# Nanobody mutants against YgiN

The target was the putative quinol monooxygenase YgiN from Gammaproteobacteria.

Target sequence: MLWVIATITTAPGHDKDVLNALLDIAPTVRQEAGCQLYQPSQDHPEGPTAYAPPRPDTVTVIEAWDSRQALDDHMATPHMTRFSEATSEWVTHAEIRLIDPVDA

Starting nanobody, numbered sequentially along the chain: QVQLVESGGGMVQPGGSLRLSCAASGFTFRHRPMSWVRRAPGKGPEWVSYINGFFNYILYADSVKGRFTISRDNAKNTLYLQMNSLKPEDTALYYCARGIALTEEADYWGQGTQVTVSS

Predicted complex (target, then binder):
Amino acid sequence: MLWVIATITTAPGHDKDVLNALLDIAPTVRQEAGCQLYQPSQDHPEGPTAYAPPRPDTVTVIEAWDSRQALDDHMATPHMTRFSEATSEWVTHAEIRLIDPVDA
Amino acid sequence: QVQLVESGGGMVQPGGSLRLSCAASGFTFRHRPMSWVRRAPGKGPEWVSYINGFFNYILYADSVKGRFTISRDNAKNTLYLQMNSLKPEDTALYYCARGIALTEEADYWGQGTQVTVSS
Repeated sequence: MLWVIATITTAPGHDKDVLNALLDIAPTVRQEAGCQLYQPSQDHPEGPTAYAPPRPDTVTVIEAWDSRQALDDHMATPHMTRFSEATSEWVTHAEIRLIDPVDA
Repeated sequence: QVQLVESGGGMVQPGGSLRLSCAASGFTFRHRPMSWVRRAPGKGPEWVSYINGFFNYILYADSVKGRFTISRDNAKNTLYLQMNSLKPEDTALYYCARGIALTEEADYWGQGTQVTVSS
């Protein structure tokens, strides 16, 4: 199991446009081989602690994939290419972090 | 007019290094997925590497993992392939392609730059 946190920073006010584009492709992504979770997300408007206030113009995708190969295949799909083209003018920065769960 | 112009090829000994460049023009390069493909003498095209849109997510063919590095400079509209630990089997004409050559969704190709690895 490979966990993924994608963080997308947008031009002011365009986080909603990127979020909507993610929601449009999410059903297709969830049908891909090895996809266990694909959840477009945003910061909760009232943070649970004083340490992490909600970030403006930021969209998060929380993901889980069966393997590195499944993630690699996902990133090479036509719908991910179309998503990146459709949102390119709105996105100012993007980061993807691959996370291995650590068990006792 | 979409143009992709490869350069940096040449002749090297086994174990050597080369850095290929692909100058892109005629389209918005930023966030556009890009690929490197090679064609060895007498063989069909073989996908080498891919760099995704705005995540710059990177894929390599198993035959080049750990030896080749793809990168891009959006400010210069240039795609790169750093090739280290070159082997005779890396001898090929190397093409830059716009899109995902792995799934046959690349729509424009350069003229290629020749890489020859021989002792």

All structures and outcomes here were computed predictions, not measurements.

## CDR2 and the surface around target Met75

The first mutant was Y50V+L59N. Binder Tyr50 had hydrogen-bonded to the backbone of target Met75, and binder Leu59 had rested against target Asp72. The pair badly hurt predicted binding, so the starting design remained the incumbent. No reliable pose emerged, and neither mutation could be blamed individually.

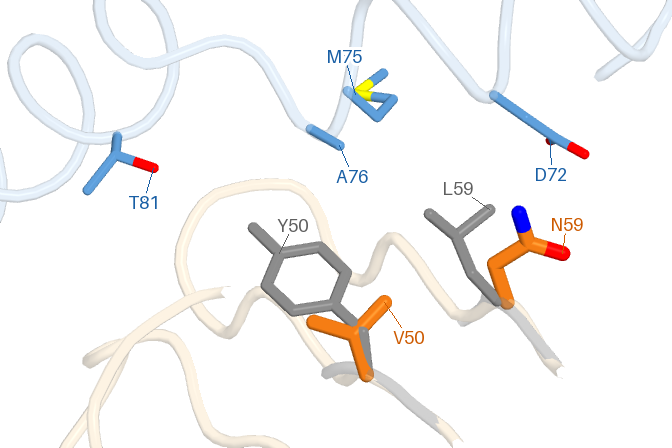
Y50V+L59N overlaid on the earlier pose, with old side chains gray, new ones orange, and target Asp72, Met75, Ala76 and Thr81 blue. Throughout, dashed lines are the polar contacts of just the one model drawn; the description keeps to bonds found in a majority of the models.

Y50I+G53S replaced the same tyrosine along with a glycine that grazed target Ser84. This mutant was expected to hold YgiN far more weakly. It could not be placed with confidence. Losing the tyrosine was a plausible common cause, though that change was never tested alone.

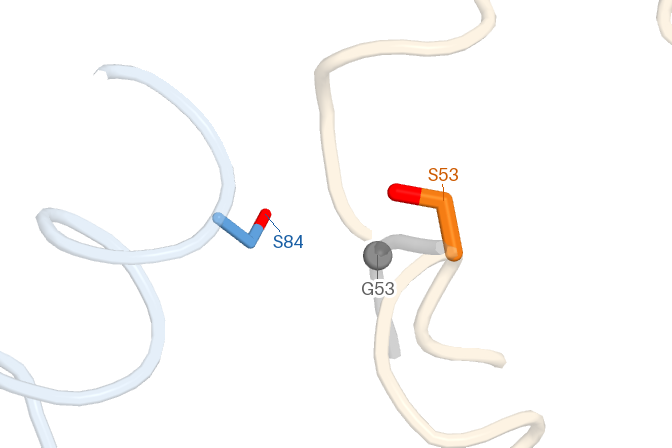
G53S overlaid on the earlier pose, beside target Ser84.

Y57N changed a tyrosine that hydrogen-bonded to target Arg68 and Asp72 and lay against Leu71, Asp72, Met75 and Ile96. The computed outcome was strongly negative for binding. The pose was uncertain, but asparagine was probably too short to span this patch.

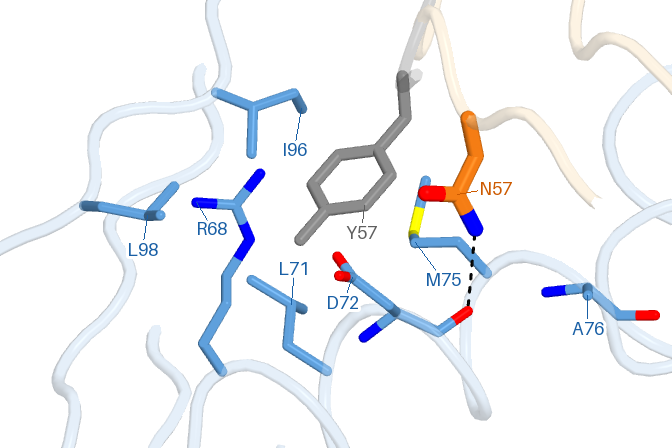
Y57N with target Arg68, Leu71, Asp72, Met75 and Ile96.

F55Q replaced a ring touching target Met75 and the strand residues Ala6, Ile8, Ala94, Glu95 and Ile96. Predicted affinity fell sharply. No dependable complex was modelled, perhaps because a polar amide suited this largely hydrophobic surface poorly.

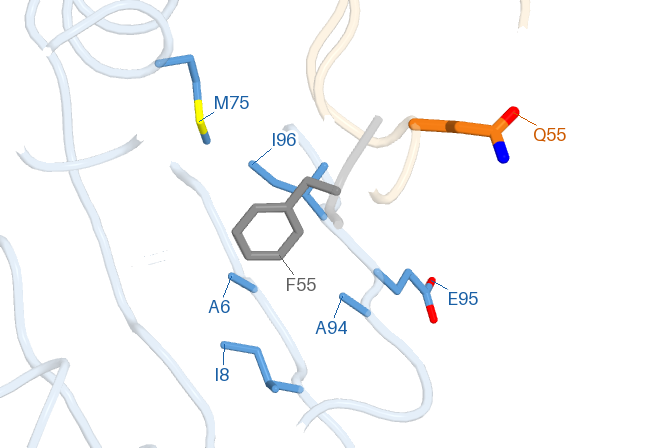
F55Q overlaid on the earlier pose, near target Ala6, Ile8, Ala94 and Ile96.

I58P altered a residue with no steady target contact. It helped predicted binding, and the mutant became the incumbent. Proline made no steady contact either, so contacts did not explain the gain, though it may have stiffened the backbone beside binder Tyr57.

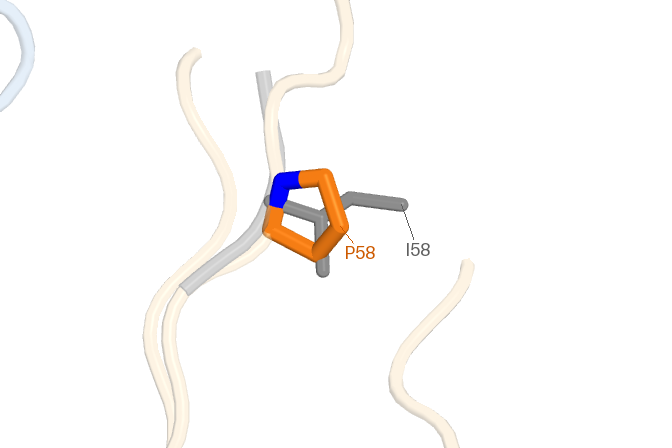
I58P, with no target residue close enough to draw.

## CDR3 near target Ala76

I100N replaced an isoleucine resting on target Ala76. The mutant was expected to hold YgiN more tightly and was carried forward. Asparagine hydrogen-bonded to the target's Ala76 backbone and Thr81, suggesting that this spot rewarded a polar partner. Elsewhere, binder Tyr50 gained a bond to target Thr81, binder Pro33 and Thr103 reached target Glu85 and Pro78 respectively, and binder His31 lost contacts.

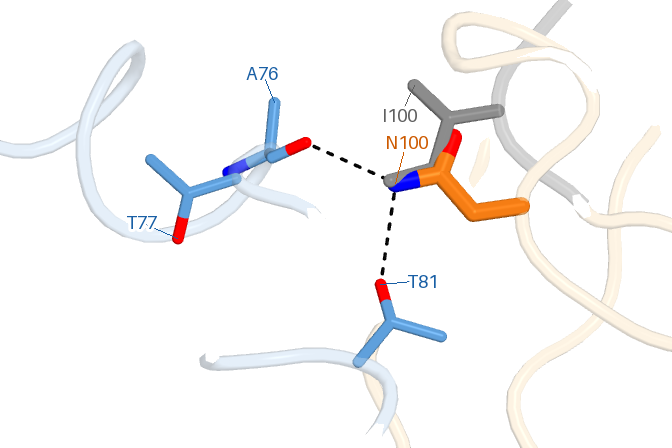
I100N with target Ala76, Thr77 and Thr81.

## CDR1 and CDR2 along the target helices

In F54L+L59R, the old phenylalanine had touched target Ile8, Phe83, Val91 and Ala94, and the old leucine target Asp72, Met75 and Ala76. Against the incumbent, the computed outcome was strongly negative. Binder Leu54 lost target Ile8 but gained a backbone hydrogen bond, while binder Arg59 traded target Met75 and Ala76 for a salt bridge to Asp73. Lost hydrophobic contact may have outweighed the polar gains, but the two mutations could not be separated.

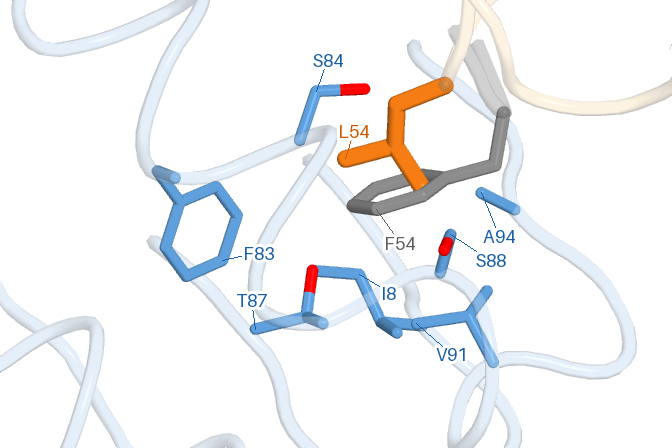
F54L with target Ile8, Phe83, Ser84, Val91 and Ala94.

P33G+G53N changed a proline lying against target Thr81 and Glu85 and the glycine near target Ser84. Predicted affinity increased, and both mutations were kept. The backbone of binder Gly33 hydrogen-bonded to target Glu85, and binder Asn53 bonded to the backbone and side chain of target Ser84. Removing proline frees a backbone NH, and asparagine adds an amide, so either could have contributed.

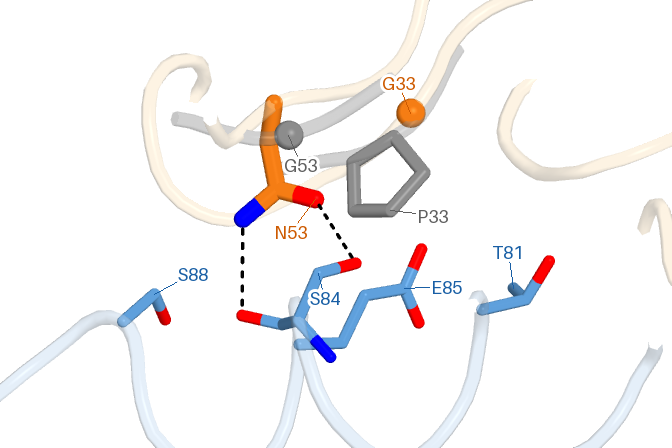
P33G+G53N with target Thr81, Ser84, Glu85 and Ser88.

## CDR2 between target Arg68 and the strands

Y57V removed the tyrosine linking target Arg68 and Asp72 with the hydrophobic patch beside them. It severely hurt predicted binding. Valine touched only target Met75, presumably lacking both the reach and the hydroxyl needed for the rest.

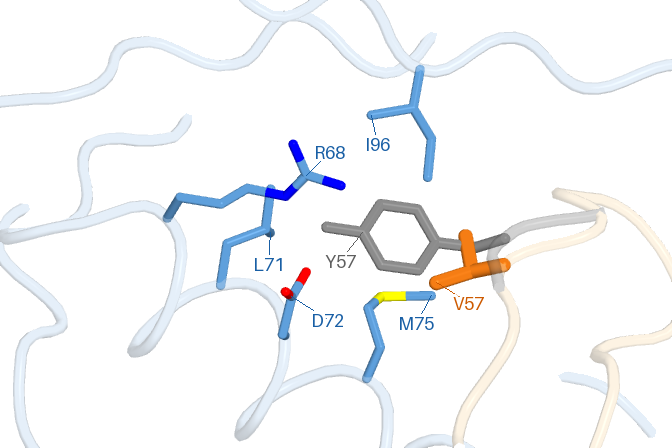
Y57V with target Arg68, Leu71, Asp72, Met75 and Ile96.

Y57D put an acid in place of that tyrosine, near target Arg68 and Asp72. Were it adopted, the modelled grip on YgiN would be far weaker. No trustworthy pose resulted. Aspartate gave up the ring's packing surface and may also have been repelled by target Asp72.

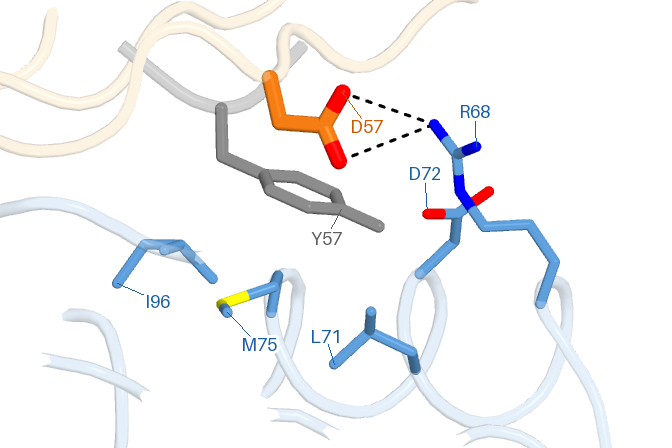
Y57D among target Arg68, Leu71, Asp72, Met75 and Ile96.

N52R+F55I changed an asparagine that brushed target Met75 and the phenylalanine covering target Ala6, Met75, Ala94, Glu95 and Ile96. The computed outcome was negative for binding. Binder Arg52 bonded to the target's Met75 backbone and touched Met80, but binder Ile55 retained only target Ala94 and Ile96. Thinner coverage of the strands would fit the F55Q result, although the arginine could also have carried a cost.

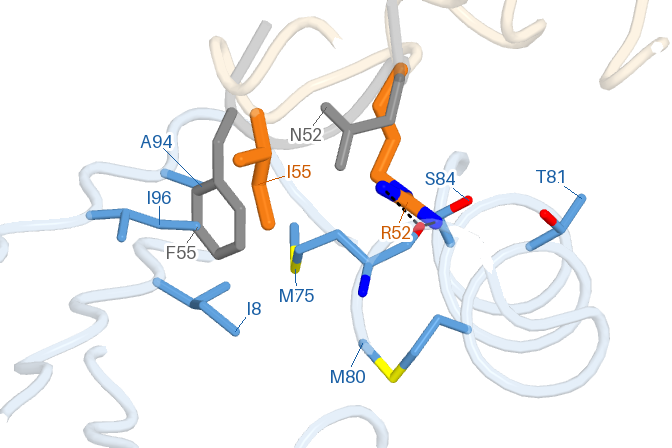
N52R+F55I with target Met75, Met80, Ala94 and Ile96.

L59Y enlarged the leucine seated on target Asp72, Met75 and Ala76. Predicted affinity dropped steeply. The binder's placement became uncertain, possibly because the ring was too bulky for a site that accommodated leucine.

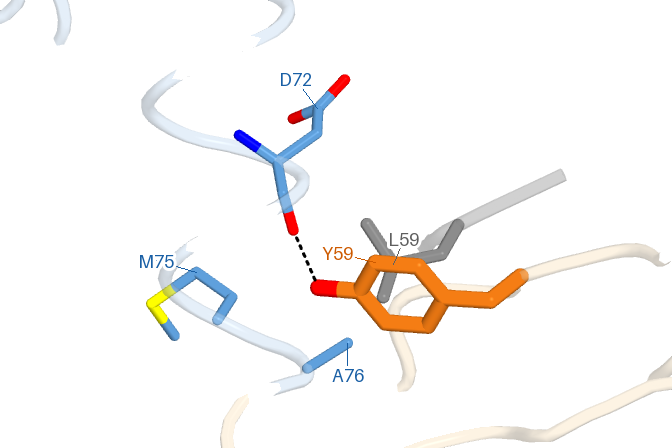
L59Y with target Asp72, Met75 and Ala76.

## CDR1 and CDR2 from target Glu89 to Arg68

H31R replaced a histidine touching target Ser88 and Glu89. It made little difference to predicted binding and was not kept. Arginine preserved both contacts and added a hydrogen bond to target Ser88, which perhaps only replaced bonds to water.

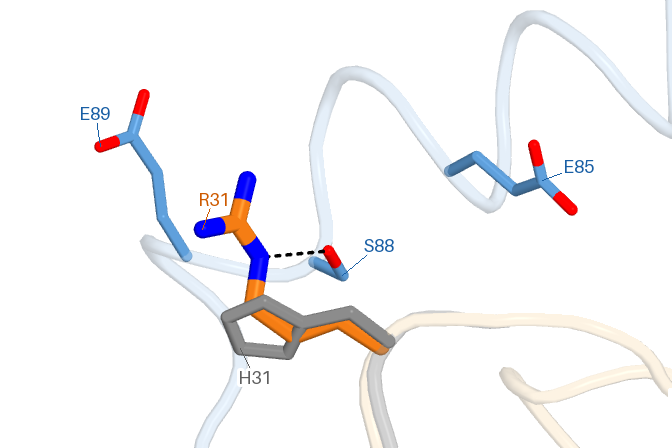
H31R with target Glu85, Ser88 and Glu89.

Y57M substituted a flexible hydrophobic chain for the tyrosine bonded to target Arg68 and Asp72. The mutant was expected to hold YgiN much more weakly. Methionine touched only target Met75, and neighbouring binder residues lost strand contacts. Hydrophobicity alone appeared insufficient here.

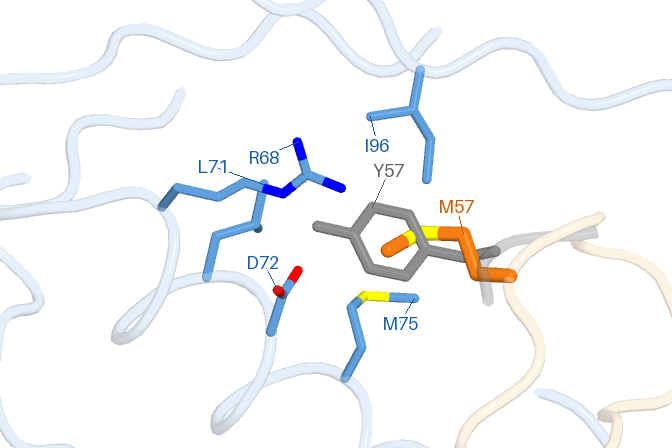
Y57M beside target Arg68, Leu71, Asp72, Met75 and Ile96.

F54I changed the ring then contacting target Ile8, Phe83, Ser84, Thr87 and Val91. The computed outcome was positive, making this mutant the incumbent. Isoleucine sat against target Ser84, Ser88 and Val91. Binder Phe55 regained target Ile8 while losing Met75, and binder Arg30 and Asn52 gained hydrogen bonds as Asn53 lost one. The compact side chain may have let its neighbours settle better. Leucine had been tried here only alongside L59R, so it offered no clean comparison.

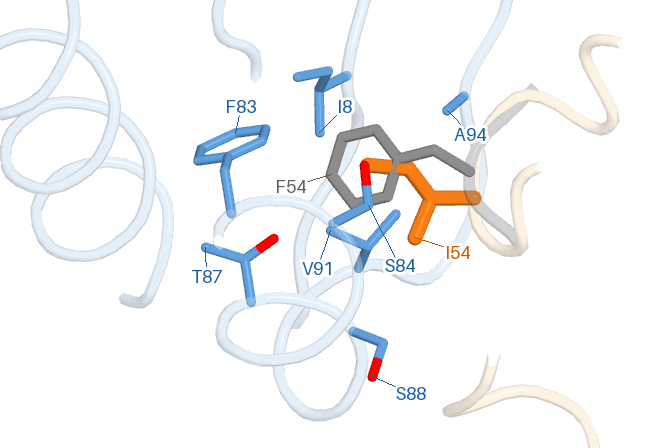
F54I with target Ile8, Phe83, Ser84, Ser88 and Val91.

## CDR3 and CDR2 around target Pro78 and Met75

T103V swapped a hydroxyl for a methyl on the residue touching target Pro78. Predicted affinity held about level, and the incumbent stayed. Valine kept that contact, while binder Glu105 lost a salt bridge to target Arg82 and binder Tyr57 gained packing against target Asp72. The extra hydrophobicity seemed to bring no net benefit.

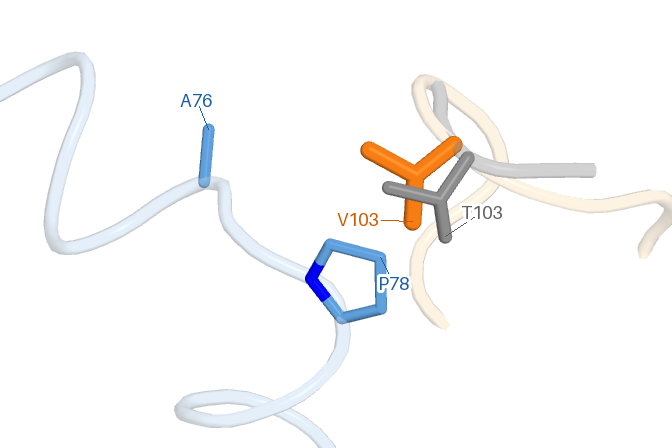
T103V with target Ala76 and Pro78.

N52D+N53Q+T103K replaced two asparagines hydrogen-bonded to target Ser84, the first also touching Met75, and the threonine on target Pro78. The combination helped predicted binding, and all three were carried forward. Binder Asp52 only skimmed the target, Gln53 stayed against target Ser84 without a hydrogen bond, and binder Lys103 covered target Ala76 and Pro78. Binder His31 gained a backbone bond to target Ser88, while binder Arg30 and Gly33 lost their hydrogen bonds. Broader CDR3 packing may have helped, but the contacts gave no clear explanation and no mutation was isolated.

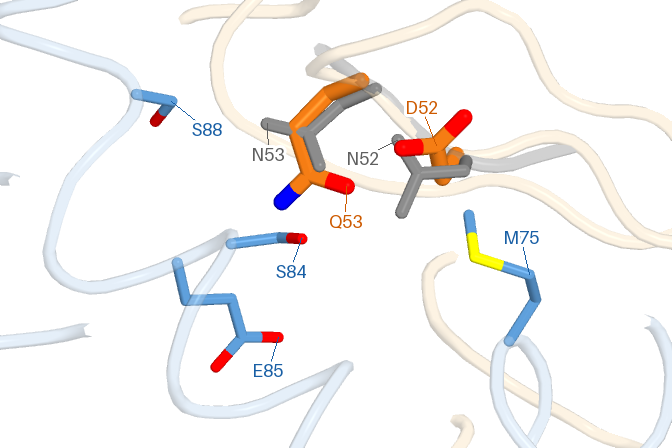
N52D+N53Q with target Met75, Ser84, Glu85 and Ser88.

Y57H put a smaller ring in place of the tyrosine, which still bonded to target Arg68 and Asp72 and touched Leu71, Met75 and Ile96. Adopting it would greatly loosen the predicted hold on YgiN. Histidine kept target Leu71, Met75 and the Asp72 bond but missed Arg68 and Ile96, suggesting that tyrosine's full length mattered.

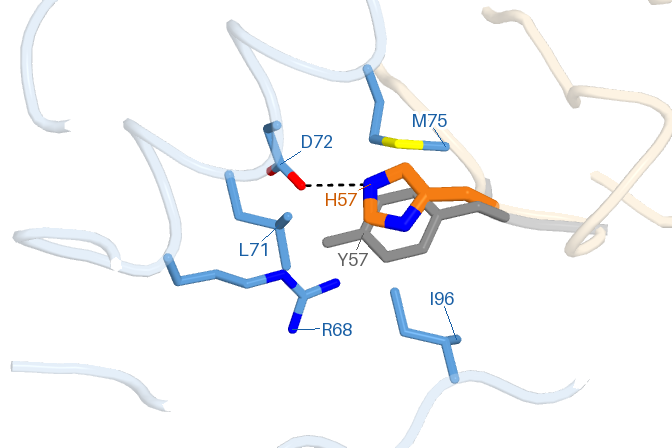
Y57H with target Arg68, Leu71, Asp72, Met75 and Ile96.

Y57T exchanged the same tyrosine, with the same partners, for a short hydroxyl-bearing residue. Against the incumbent, the computed outcome was strongly negative. Threonine reached only target Met75, so a hydroxyl apparently needed the ring to position it.

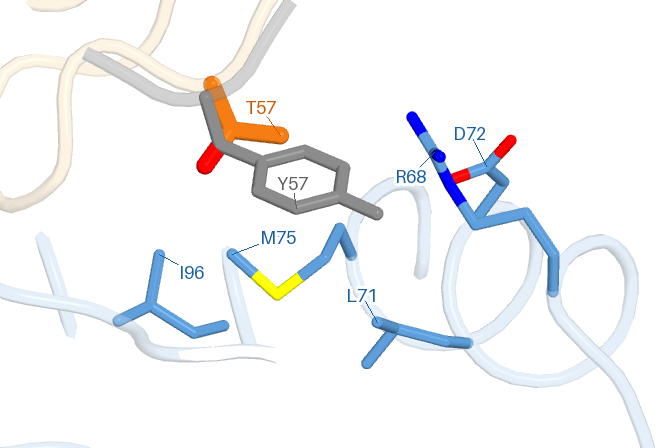
Y57T near target Arg68, Leu71, Asp72, Met75 and Ile96.

## The whole interface

The best design carried P33G+N52D+G53Q+F54I+I58P+I100N+T103K relative to the start. It had a confidently modelled interface and was predicted to bind far better than the starting nanobody.

Final sequence: QVQLVESGGGMVQPGGSLRLSCAASGFTFRHRGMSWVRRAPGKGPEWVSYIDQIFNYPLYADSVKGRFTISRDNAKNTLYLQMNSLKPEDTALYYCARGNALKEEADYWGQGTQVTVSS

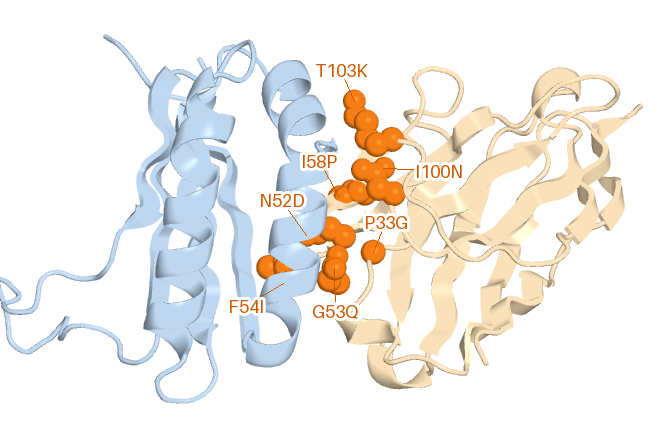
The final complex, with YgiN pale blue, the binder pale orange and side chains that differ from the start as orange spheres.

The predictions favored an interface anchored by CDR2. The clearest preference was for binder Tyr57, whose ring covered target Leu71, Met75 and Ile96 while it hydrogen-bonded to Arg68 and Asp72. Binder Phe55 suited the hydrophobic strand surface, and binder Leu59 suited the helix at target Asp72, Met75 and Ala76. Keeping binder Tyr50 also looked prudent, although that evidence came only from double mutants.

Around this core, the predictions favored a compact isoleucine at binder position 54, proline at 58, and a hydrogen-bonding asparagine at 100. Binder Gly33 and the trio of Asp52, Gln53 and Lys103 were supported only in combinations, while positions 31 and 103 tolerated change. The predictions argued against replacing binder Tyr57, making position 55 smaller or polar, placing a bulky ring at 59, or assuming that an added hydrogen bond or salt bridge would repay lost packing.